The target is a NifU N-terminal domain-containing protein from Chloroflexota, of the NIF system for iron-sulfur cluster assembly; the sequence used may be just one domain of it. Its binding site combines exposed helical surfaces with neighbouring loops, and the binder is a nanobody of 125 residues.

Target sequence: MYSRDVAEHFVNPRNVGTIENADGFGKASGGIRCPEDMAYVWIRVDDDRIVEITHKTLGCPVAIAASSMTCVMAENKTLEEAEGITQVLVIEALGGVPEAKADSIVAVEALRQAIADYRERGGQRSGGEV

Starting nanobody: QVQLVESGGGLVQAGGSLRLSCAASGRTSSLIAMGWFRQAPGKEREFVAAIIVEDGSPYYADSVKGRFTISRDNAKNTVYLQMNSLKPEDTAVYYCAARGASEIGGIRASNWKYWGQGTQVTVSS

A model of the two together, with the target as the first chain:
């Protein structure tokens, strides 16, 4: 049996969708063991803070629930705070997951990629006039 | 490519019980969740309960927690809704619903791909 929070976040996931003209975008997969698990994350950033975050996730109940929880944890956080979100913290927030499903927590990496994407885009312009 | 057939509806007095069944057939291996919605006259179809196909974990709407129990017989691809302590406000057409991995979304009816024909539940005072 999955925990109450896994079941809730799988059946009624938060923050599902996209962001038109997002400030950052990332995606990640479950790698070799879970190649069908995919998470896509969009962020909108204002004053170094994630003011909107969404996901689309393909995968098992844990993958979907983890993407939902990752977005909840990252909402209204600074980019530095959001980068501190780890697979372990997401698992704890979900009340635990089966050990065999821990590799399905793919949204944490997708979020990190979205933040990196944002910084790369902003850094190009802010680097000055030449 | 997935068919859902409900049964078990009927007329019952308040405080009574009913058990609904939903038999799934076709390409059922693609399903990740099965559940129940209901629609009262003049209202929108609302979520009642769902079960995660993989392990049988349930999830319930607040209005039915503690009174309704969802369960699944994996061998028969059948989902059940045990409805206890029924109230007149539970009167509705109950629909079985299911979704696969590509149909990610919340508990709105539009997020669920497969539907049964519905079975009437009437709870009299």
């Amino acid at each position: 049996m999955y925990s109450r929070d896994v079941a809730e976040h799988f059946v009624n996931p938060r923050n599902v969708g996209t962001i038109e003209n997002a400030d950052g975008f990332g995606k990640a997969s479950g790698g070799i063991r879970c190649p069908e698990d995919m998470a896509y994350v969009w962020i909108r950033v204002d004053d170094d803070r994630i003011v909107e975050i969404t996901h689309k996730t393909l995968g098992c109940p844990v993958a979907i629930a983890a993407s939902s929880m990752t977005c909840v944890m990252a909402e209204n956080k600074t980019l530095e705070e959001a980068e501190g979100i780890t697979q372990v913290l997401v698992i704890e927030a979900l009340g635990g997951v089966p050990e065999a499903k821990a590799d399905s927590i793919v949204a944490v990496e997708a979020l990190r990629q979205a933040i990196a994407d944002y910084r790369e885009r902003g850094g190009q312009r802010s680097g000055g006039e030449v | 490519q997935v068919q859902l057939v409900e049964s078990g509806g009927g007329l019952v007095q308040a405080g009574g019980s009913l058990r609904l069944s939903c038999a799934a057939s076709g390409r059922t291996s693609s399903l990740i969740a099965m559940g129940w919605f209901r629609q009262a006259p003049g209202k929108e179809r609302e979520f009642v309960a769902a079960i995660i196909v993989e392990d049988g974990s349930p999830y319930y709407a607040d209005s039915v927690k503690g009174r309704f129990t969802i369960s699944r017989d994996n061998a028969k691809n059948t989902v059940y809704l045990q409805m206890n302590s029924l109230k007149p406000e539970d009167t509705a057409v109950y629909y079985c619903a299911a979704r696969g991995a590509s149909e990610i979304g919340g508990i709105r009816a539009s997020n669920w791909k497969y539907w049964g024909q519905g079975t009437q539940v009437t709870v009299s005072s």

Residues are numbered sequentially along each chain, not by an antibody scheme. All structures and effects on binding described here are computed, and are best read as plausible estimates rather than measurements.

At the start, the nanobody surrounds target F10 and V11. Binder I32 in CDR1 lies against F10, while framework F47 and CDR2 residues A50 and Y59 meet V11. Binder I52 spans target Y2, A7, F10 and P61, and binder E54, D55 and S57 hydrogen-bond to Y2. From CDR3, R99 bonds to the backbone of target F10 and V11, I104 touches target I64, and I107 rests on target V11 and N12. Each step is compared with the incumbent, the best design so far.

The first step is D55G+G105P. For binding to the target, this pair is predicted to be beneficial. Binder G105 in CDR3 only grazes the target, whereas proline sits against target P13 and I64. Glycine at binder position 55 gives up the aspartate's hydrogen bond to the backbone of target Y2. Elsewhere, binder S57 and G106 form backbone-to-backbone bonds with target Y2 and V11 respectively, and binder E54 loses a salt bridge to target K101. Proline may add nonpolar contact and stiffen its loop, and glycine may ease the CDR2 turn, but neither is tested alone. Both are carried forward.

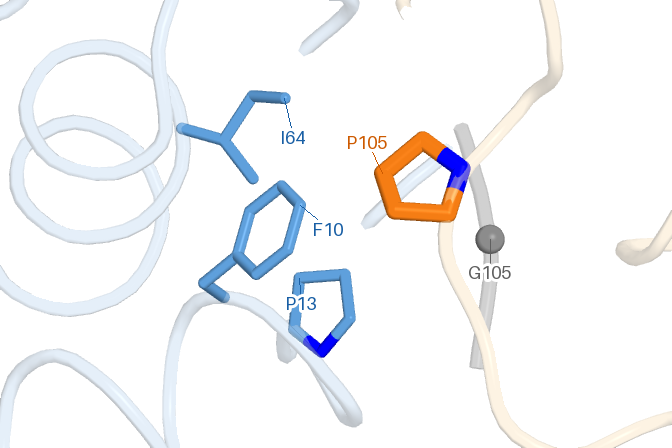
G105P is shown with the old residue in gray, the new one in orange, and target F10, P13 and I64 in blue. The close-ups each come from a single predicted structure, whose polar contacts are dashed; the discussion ignores those that don't recur across predictions.

After S57T+Y59F, the binder is expected to hold the target more loosely than the incumbent does. Phenylalanine keeps the tyrosine's contacts with target E8, V11 and N12, but lacks the hydroxyl to hydrogen-bond with N12. Threonine still bonds to the backbone of target Y2, though no longer through its own backbone, and leans on Y2 and A7 instead of R4. The altered hydrogen bonding in CDR2 may explain the loss, which occurs even though the salt bridge to target K101 returns. The incumbent stays.

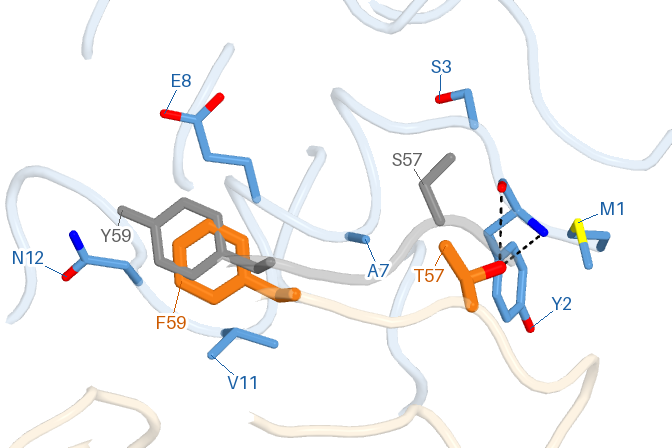
S57T+Y59F is shown with target residues including Y2, A7, E8, V11 and N12.

I52S+Y59W makes predicted binding much weaker. In the incumbent, binder I52 covers the largely nonpolar patch of target Y2, A7, F10 and P61, and binder Y59 lies along target E8, V11 and N12. The variant cannot be placed reliably on the target, so its contacts are unknown. A small, polar serine could leave the patch uncovered, and tryptophan could be too bulky beside the helix. Neither replacement is kept.

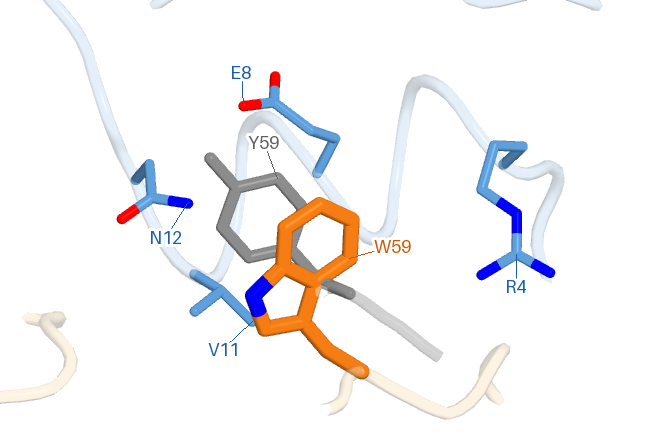
Y59W is shown with target R4, E8, V11 and N12.

The sequence containing I104V is predicted to bind about as tightly as the incumbent. Binder I104 now only brushes target V16, and valine, one carbon smaller, makes no consistent contact. A side chain so marginal to the interface probably has little to lose from trimming. The incumbent is unchanged.

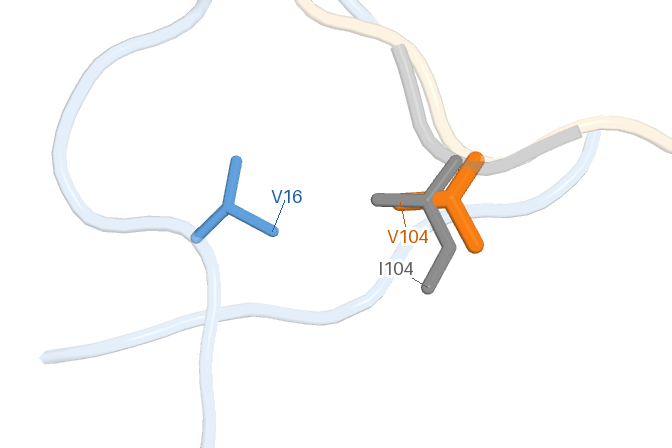
I104V is shown with target V16.

For binding to the target, R99E is predicted to be highly detrimental. Binder R99 in CDR3 lies against target F10, and with glutamate there the complex has no dependable arrangement. The replacement shortens the side chain, reverses its charge and removes its hydrogen-bond donors. The loss belongs to this one position, although which of those properties matters most is unresolved. Arginine stays.

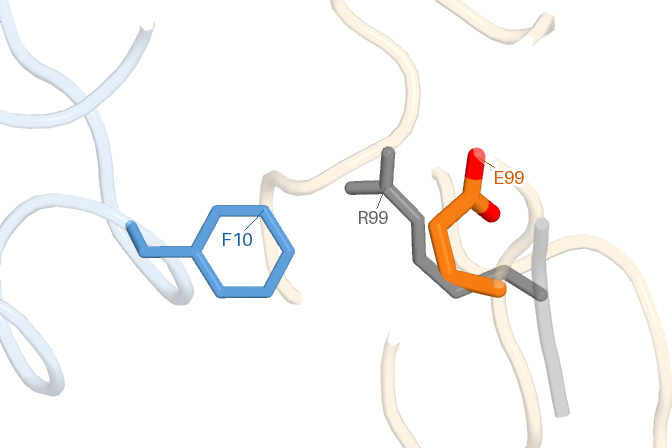
R99E is shown with target F10.

After R99I+P105Y, the modelled binder holds the target far more loosely than the incumbent does. No trustworthy binding geometry emerges. Branched isoleucine cannot reproduce the arginine's reach along target F10, and tyrosine puts a large ring where the compact proline meets target P13 and I64. The previous step makes loss of the arginine a plausible cause, but the tyrosine may contribute too. Both are discarded.

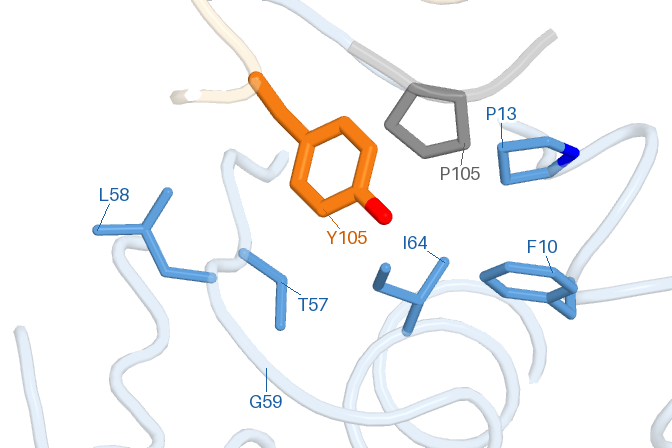
P105Y is laid onto the earlier design's pose, with target F10, P13, T57, L58, G59 and I64.

E103M+I104V makes predicted binding stronger. Binder E103 has no lasting contact with the target, but methionine reaches target Y40, K56 and L58, all on strands. Its flexible, nonpolar side chain suits a surface formed by an aromatic ring, a leucine and the hydrocarbon stem of a lysine. Binder V104 only skims target V16 and K56, and the backbone bond between binder G106 and target V11 disappears. Since I104V alone is neutral, methionine is the likely source of the gain. Both replacements enter the incumbent.

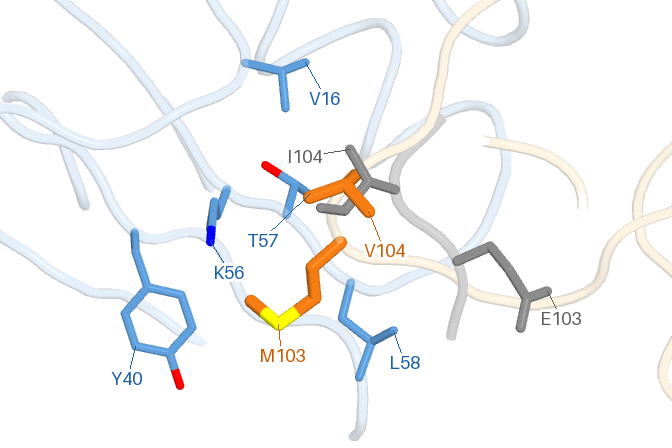
E103M+I104V is shown with target V16, Y40, K56, T57 and L58, the old binder laid onto the new pose.

The sequence containing E54F+G106R is predicted to bind much more loosely. Binder E54 touches and hydrogen-bonds to target Y2, a bond that a phenylalanine side chain cannot make. Binder G106 sits close to target V11 and P13, where an arginine might crowd the interface or distort CDR3. These remain conjectures, because the variant finds no convincing position on the target. The incumbent stands.

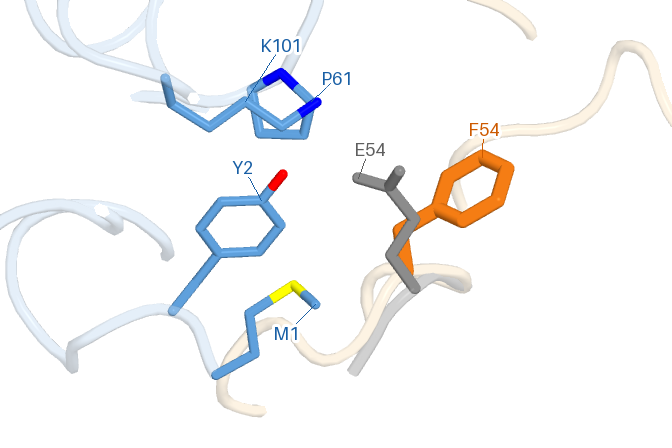
E54F is laid onto the earlier design's pose, with target M1, Y2, P61 and K101.

For binding to the target, I32Q is computed to be beneficial. Isoleucine at this CDR1 position touches target F10 and P61. Glutamine keeps the contact with F10 and, while giving up P61, hydrogen-bonds to the backbone of target G59. Binder R99 also regains its bonds to the backbone of target F10 and V11, and CDR2 adjusts around target Y2. Glutamine seems to suit the boundary between a nonpolar patch and a loop, offering methylene groups to the ring and an amide to the exposed backbone. It is carried forward.

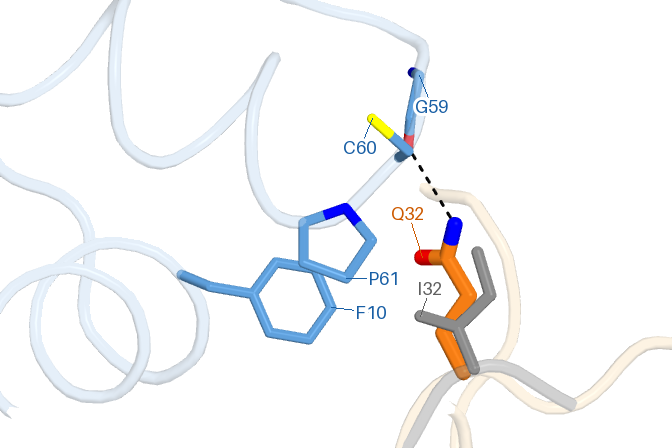
I32Q is shown with target F10, G59, C60 and P61.

After Q32Y+I107S, the binder is expected to grip the target far more loosely than the incumbent does. Tyrosine spreads over target F10, G59, C60 and P61 but lacks the glutamine's bond to G59. Serine abandons the contacts that binder I107 makes with target V11 and N12. In addition, binder R99 loses its hold on target V11, and binder M103 leaves target Y40. The lost G59 bond and the uncovering of V11 may both matter, and the tyrosine's wider contact does not make up the difference. Neither replacement is retained.

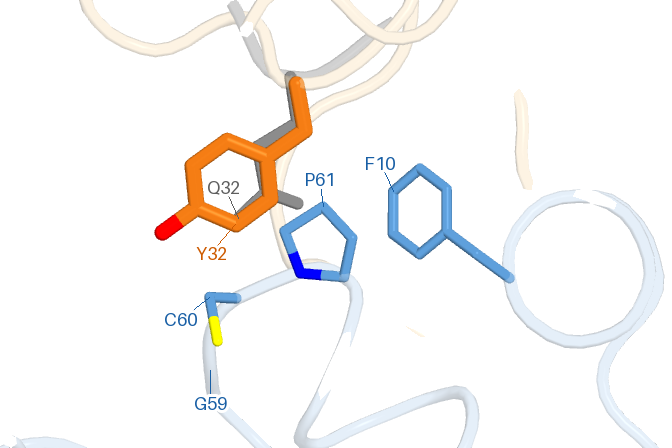
Q32Y is shown with target F10, G59, C60 and P61.

E54F on its own makes predicted binding weaker. In this incumbent, binder E54 both hydrogen-bonds to target Y2 and forms a salt bridge with target K101. Phenylalanine can do neither and scarcely reaches Y2, so it apparently sacrifices polar interactions without gaining useful packing. Glutamate stays.

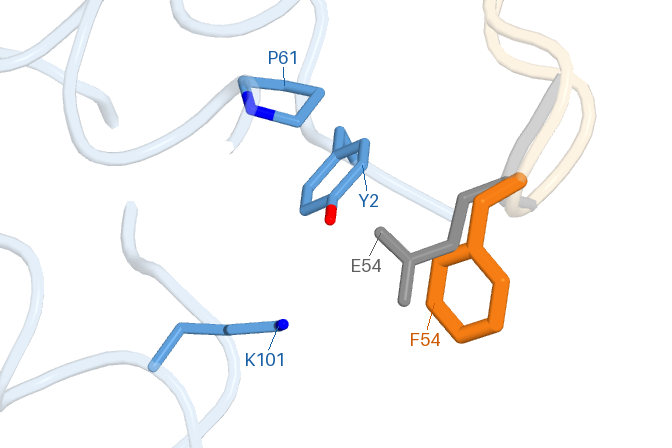
E54F is shown with target Y2, P61 and K101.

The sequence containing P58A+Y59I is predicted to bind with essentially unchanged tightness. Binder P58 has only a glancing contact with target A7, so alanine forfeits little. Isoleucine preserves the tyrosine's packing against target E8 and V11 and adds A7. This suggests that covering the helix does not require an aromatic ring, at least alongside P58A; in this incumbent, the tyrosine also has no hydrogen bond to target N12 to lose. The pair is not adopted.

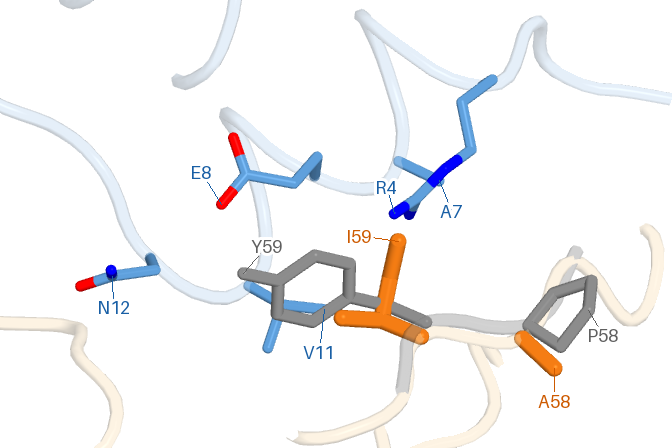
P58A+Y59I is shown with target R4, A7, E8, V11 and N12.

For binding to the target, M103E is predicted to be detrimental. Restoring the original glutamate removes the methionine's contacts with target Y40, K56, T57 and L58. The backbone bond between binder G106 and target V11 returns, but evidently does not compensate. Because binder V104 remains in place, this step isolates position 103 and supports crediting the earlier gain to methionine, which is kept.

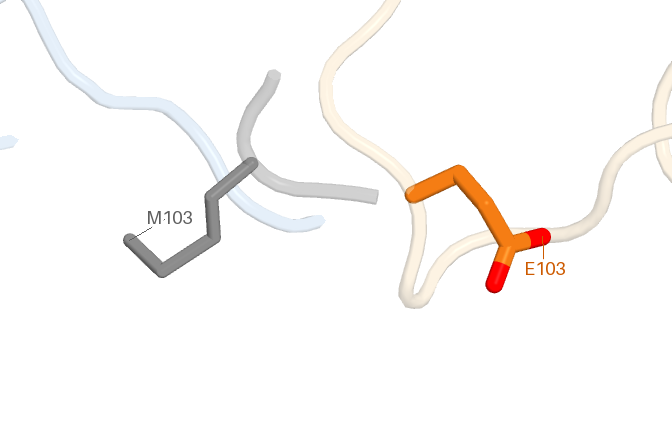
M103E is shown with the old binder laid onto the new pose and no target residue near enough to be drawn.

After E54R+S102V, the modelled hold on the target is far looser than the incumbent's. Arginine only grazes target Y2, losing the glutamate's hydrogen bond and salt bridge, and its positive charge may be repelled by target K101. Binder position 102 makes only faint contact near target T57 and L58 with either side chain, yet its neighbour M103 loses contact with T57, and binder R99 no longer packs against target V11. Charge reversal is a plausible cause, though valine could also disturb CDR3. The incumbent is retained.

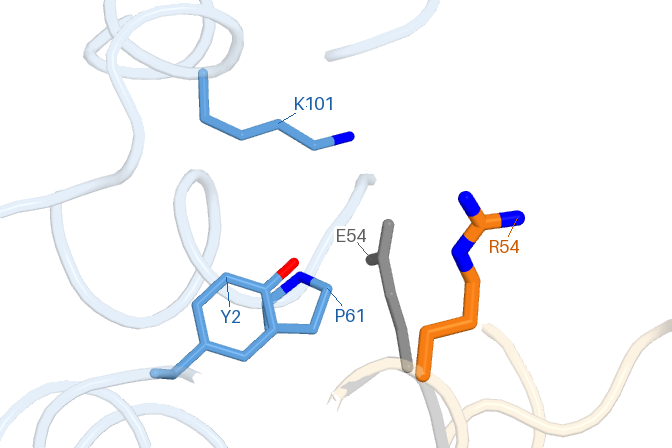
E54R is shown with target Y2, P61 and K101.

S57G+G106K makes computed binding much weaker. Binder S57 rests on target Y2 and bonds to its backbone, and glycine removes that side chain while making CDR2 more flexible. Lysine adds length and charge where binder G106 passes close to target V11, N12 and P13. The variant's placement is too uncertain for contacts to distinguish these explanations, and both replacements are dropped.

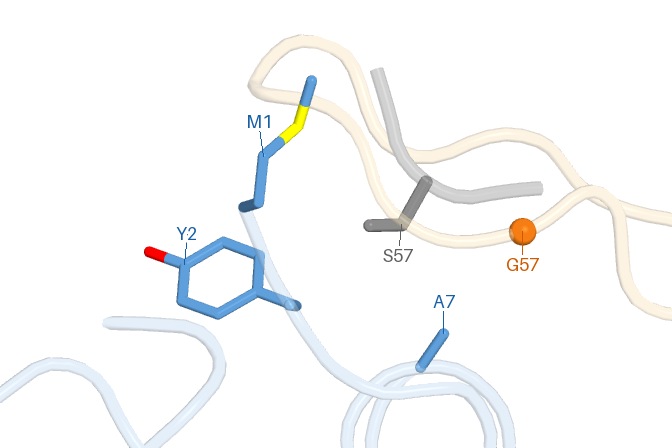
S57G is shown with target M1, Y2 and A7.

The sequence containing Q32F+G55R is predicted to bind far more loosely. Again there is no reliable structure of the complex. Phenylalanine cannot supply the bond from binder Q32 to target G59, which tyrosine also fails to make. Binder G55 hardly touches target M1, so any harm from arginine might come through crowding or the shape of the CDR2 turn. The incumbent remains.

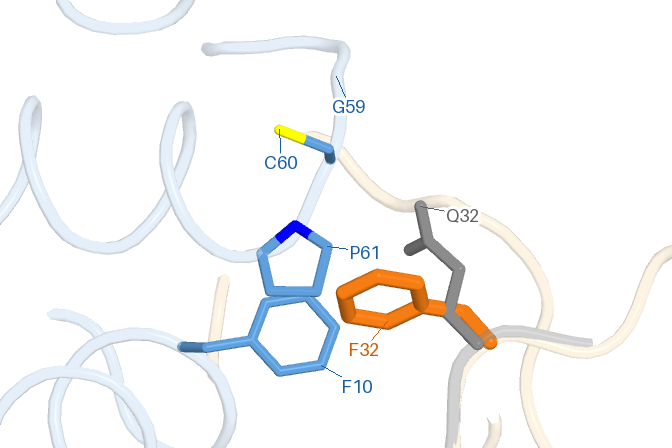
Q32F is laid onto the earlier design's pose, with target F10, G59, C60 and P61.

The best design overall is therefore I32Q+D55G+E103M+I104V+G105P. It is predicted to bind far better than the starting nanobody, and its interface is modelled with confidence.

Final nanobody: QVQLVESGGGLVQAGGSLRLSCAASGRTSSLQAMGWFRQAPGKEREFVAAIIVEGGSPYYADSVKGRFTISRDNAKNTVYLQMNSLKPEDTAVYYCAARGASMVPGIRASNWKYWGQGTQVTVSS

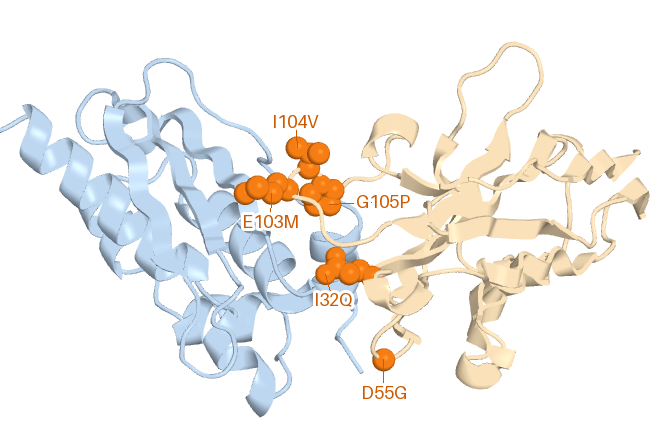
The whole final complex is shown with the target in pale blue, the binder in pale orange, and side chains that differ from the start as orange spheres.

For this target, the predictions favor a nonpolar core with well-placed polar groups around it. Binder I52 covers target Y2, A7, F10 and P61, while binder F47, A50, Y59 and I107 enclose target V11. Single replacements give the clearest support to four binder residues: glutamine at 32 for the backbone of target G59, glutamate at 54 for target Y2 and K101, arginine at 99 for the backbone of target F10 and V11, and methionine at 103 for the strand surface around target Y40 and L58. Glycine at 55 and proline at 105 are favored as a pair. Position 104 accepts isoleucine or valine, and position 59 accepts isoleucine alongside alanine at 58.

The predictions disfavor glutamate at binder positions 99 and 103, and phenylalanine at 54. With less certainty, because these replacements are tested only in pairs, they also argue against serine at 52 or 107, aromatic rings at 32 or 105, long positive side chains at 54, 55 or 106, tryptophan at 59, and giving up the serine at 57.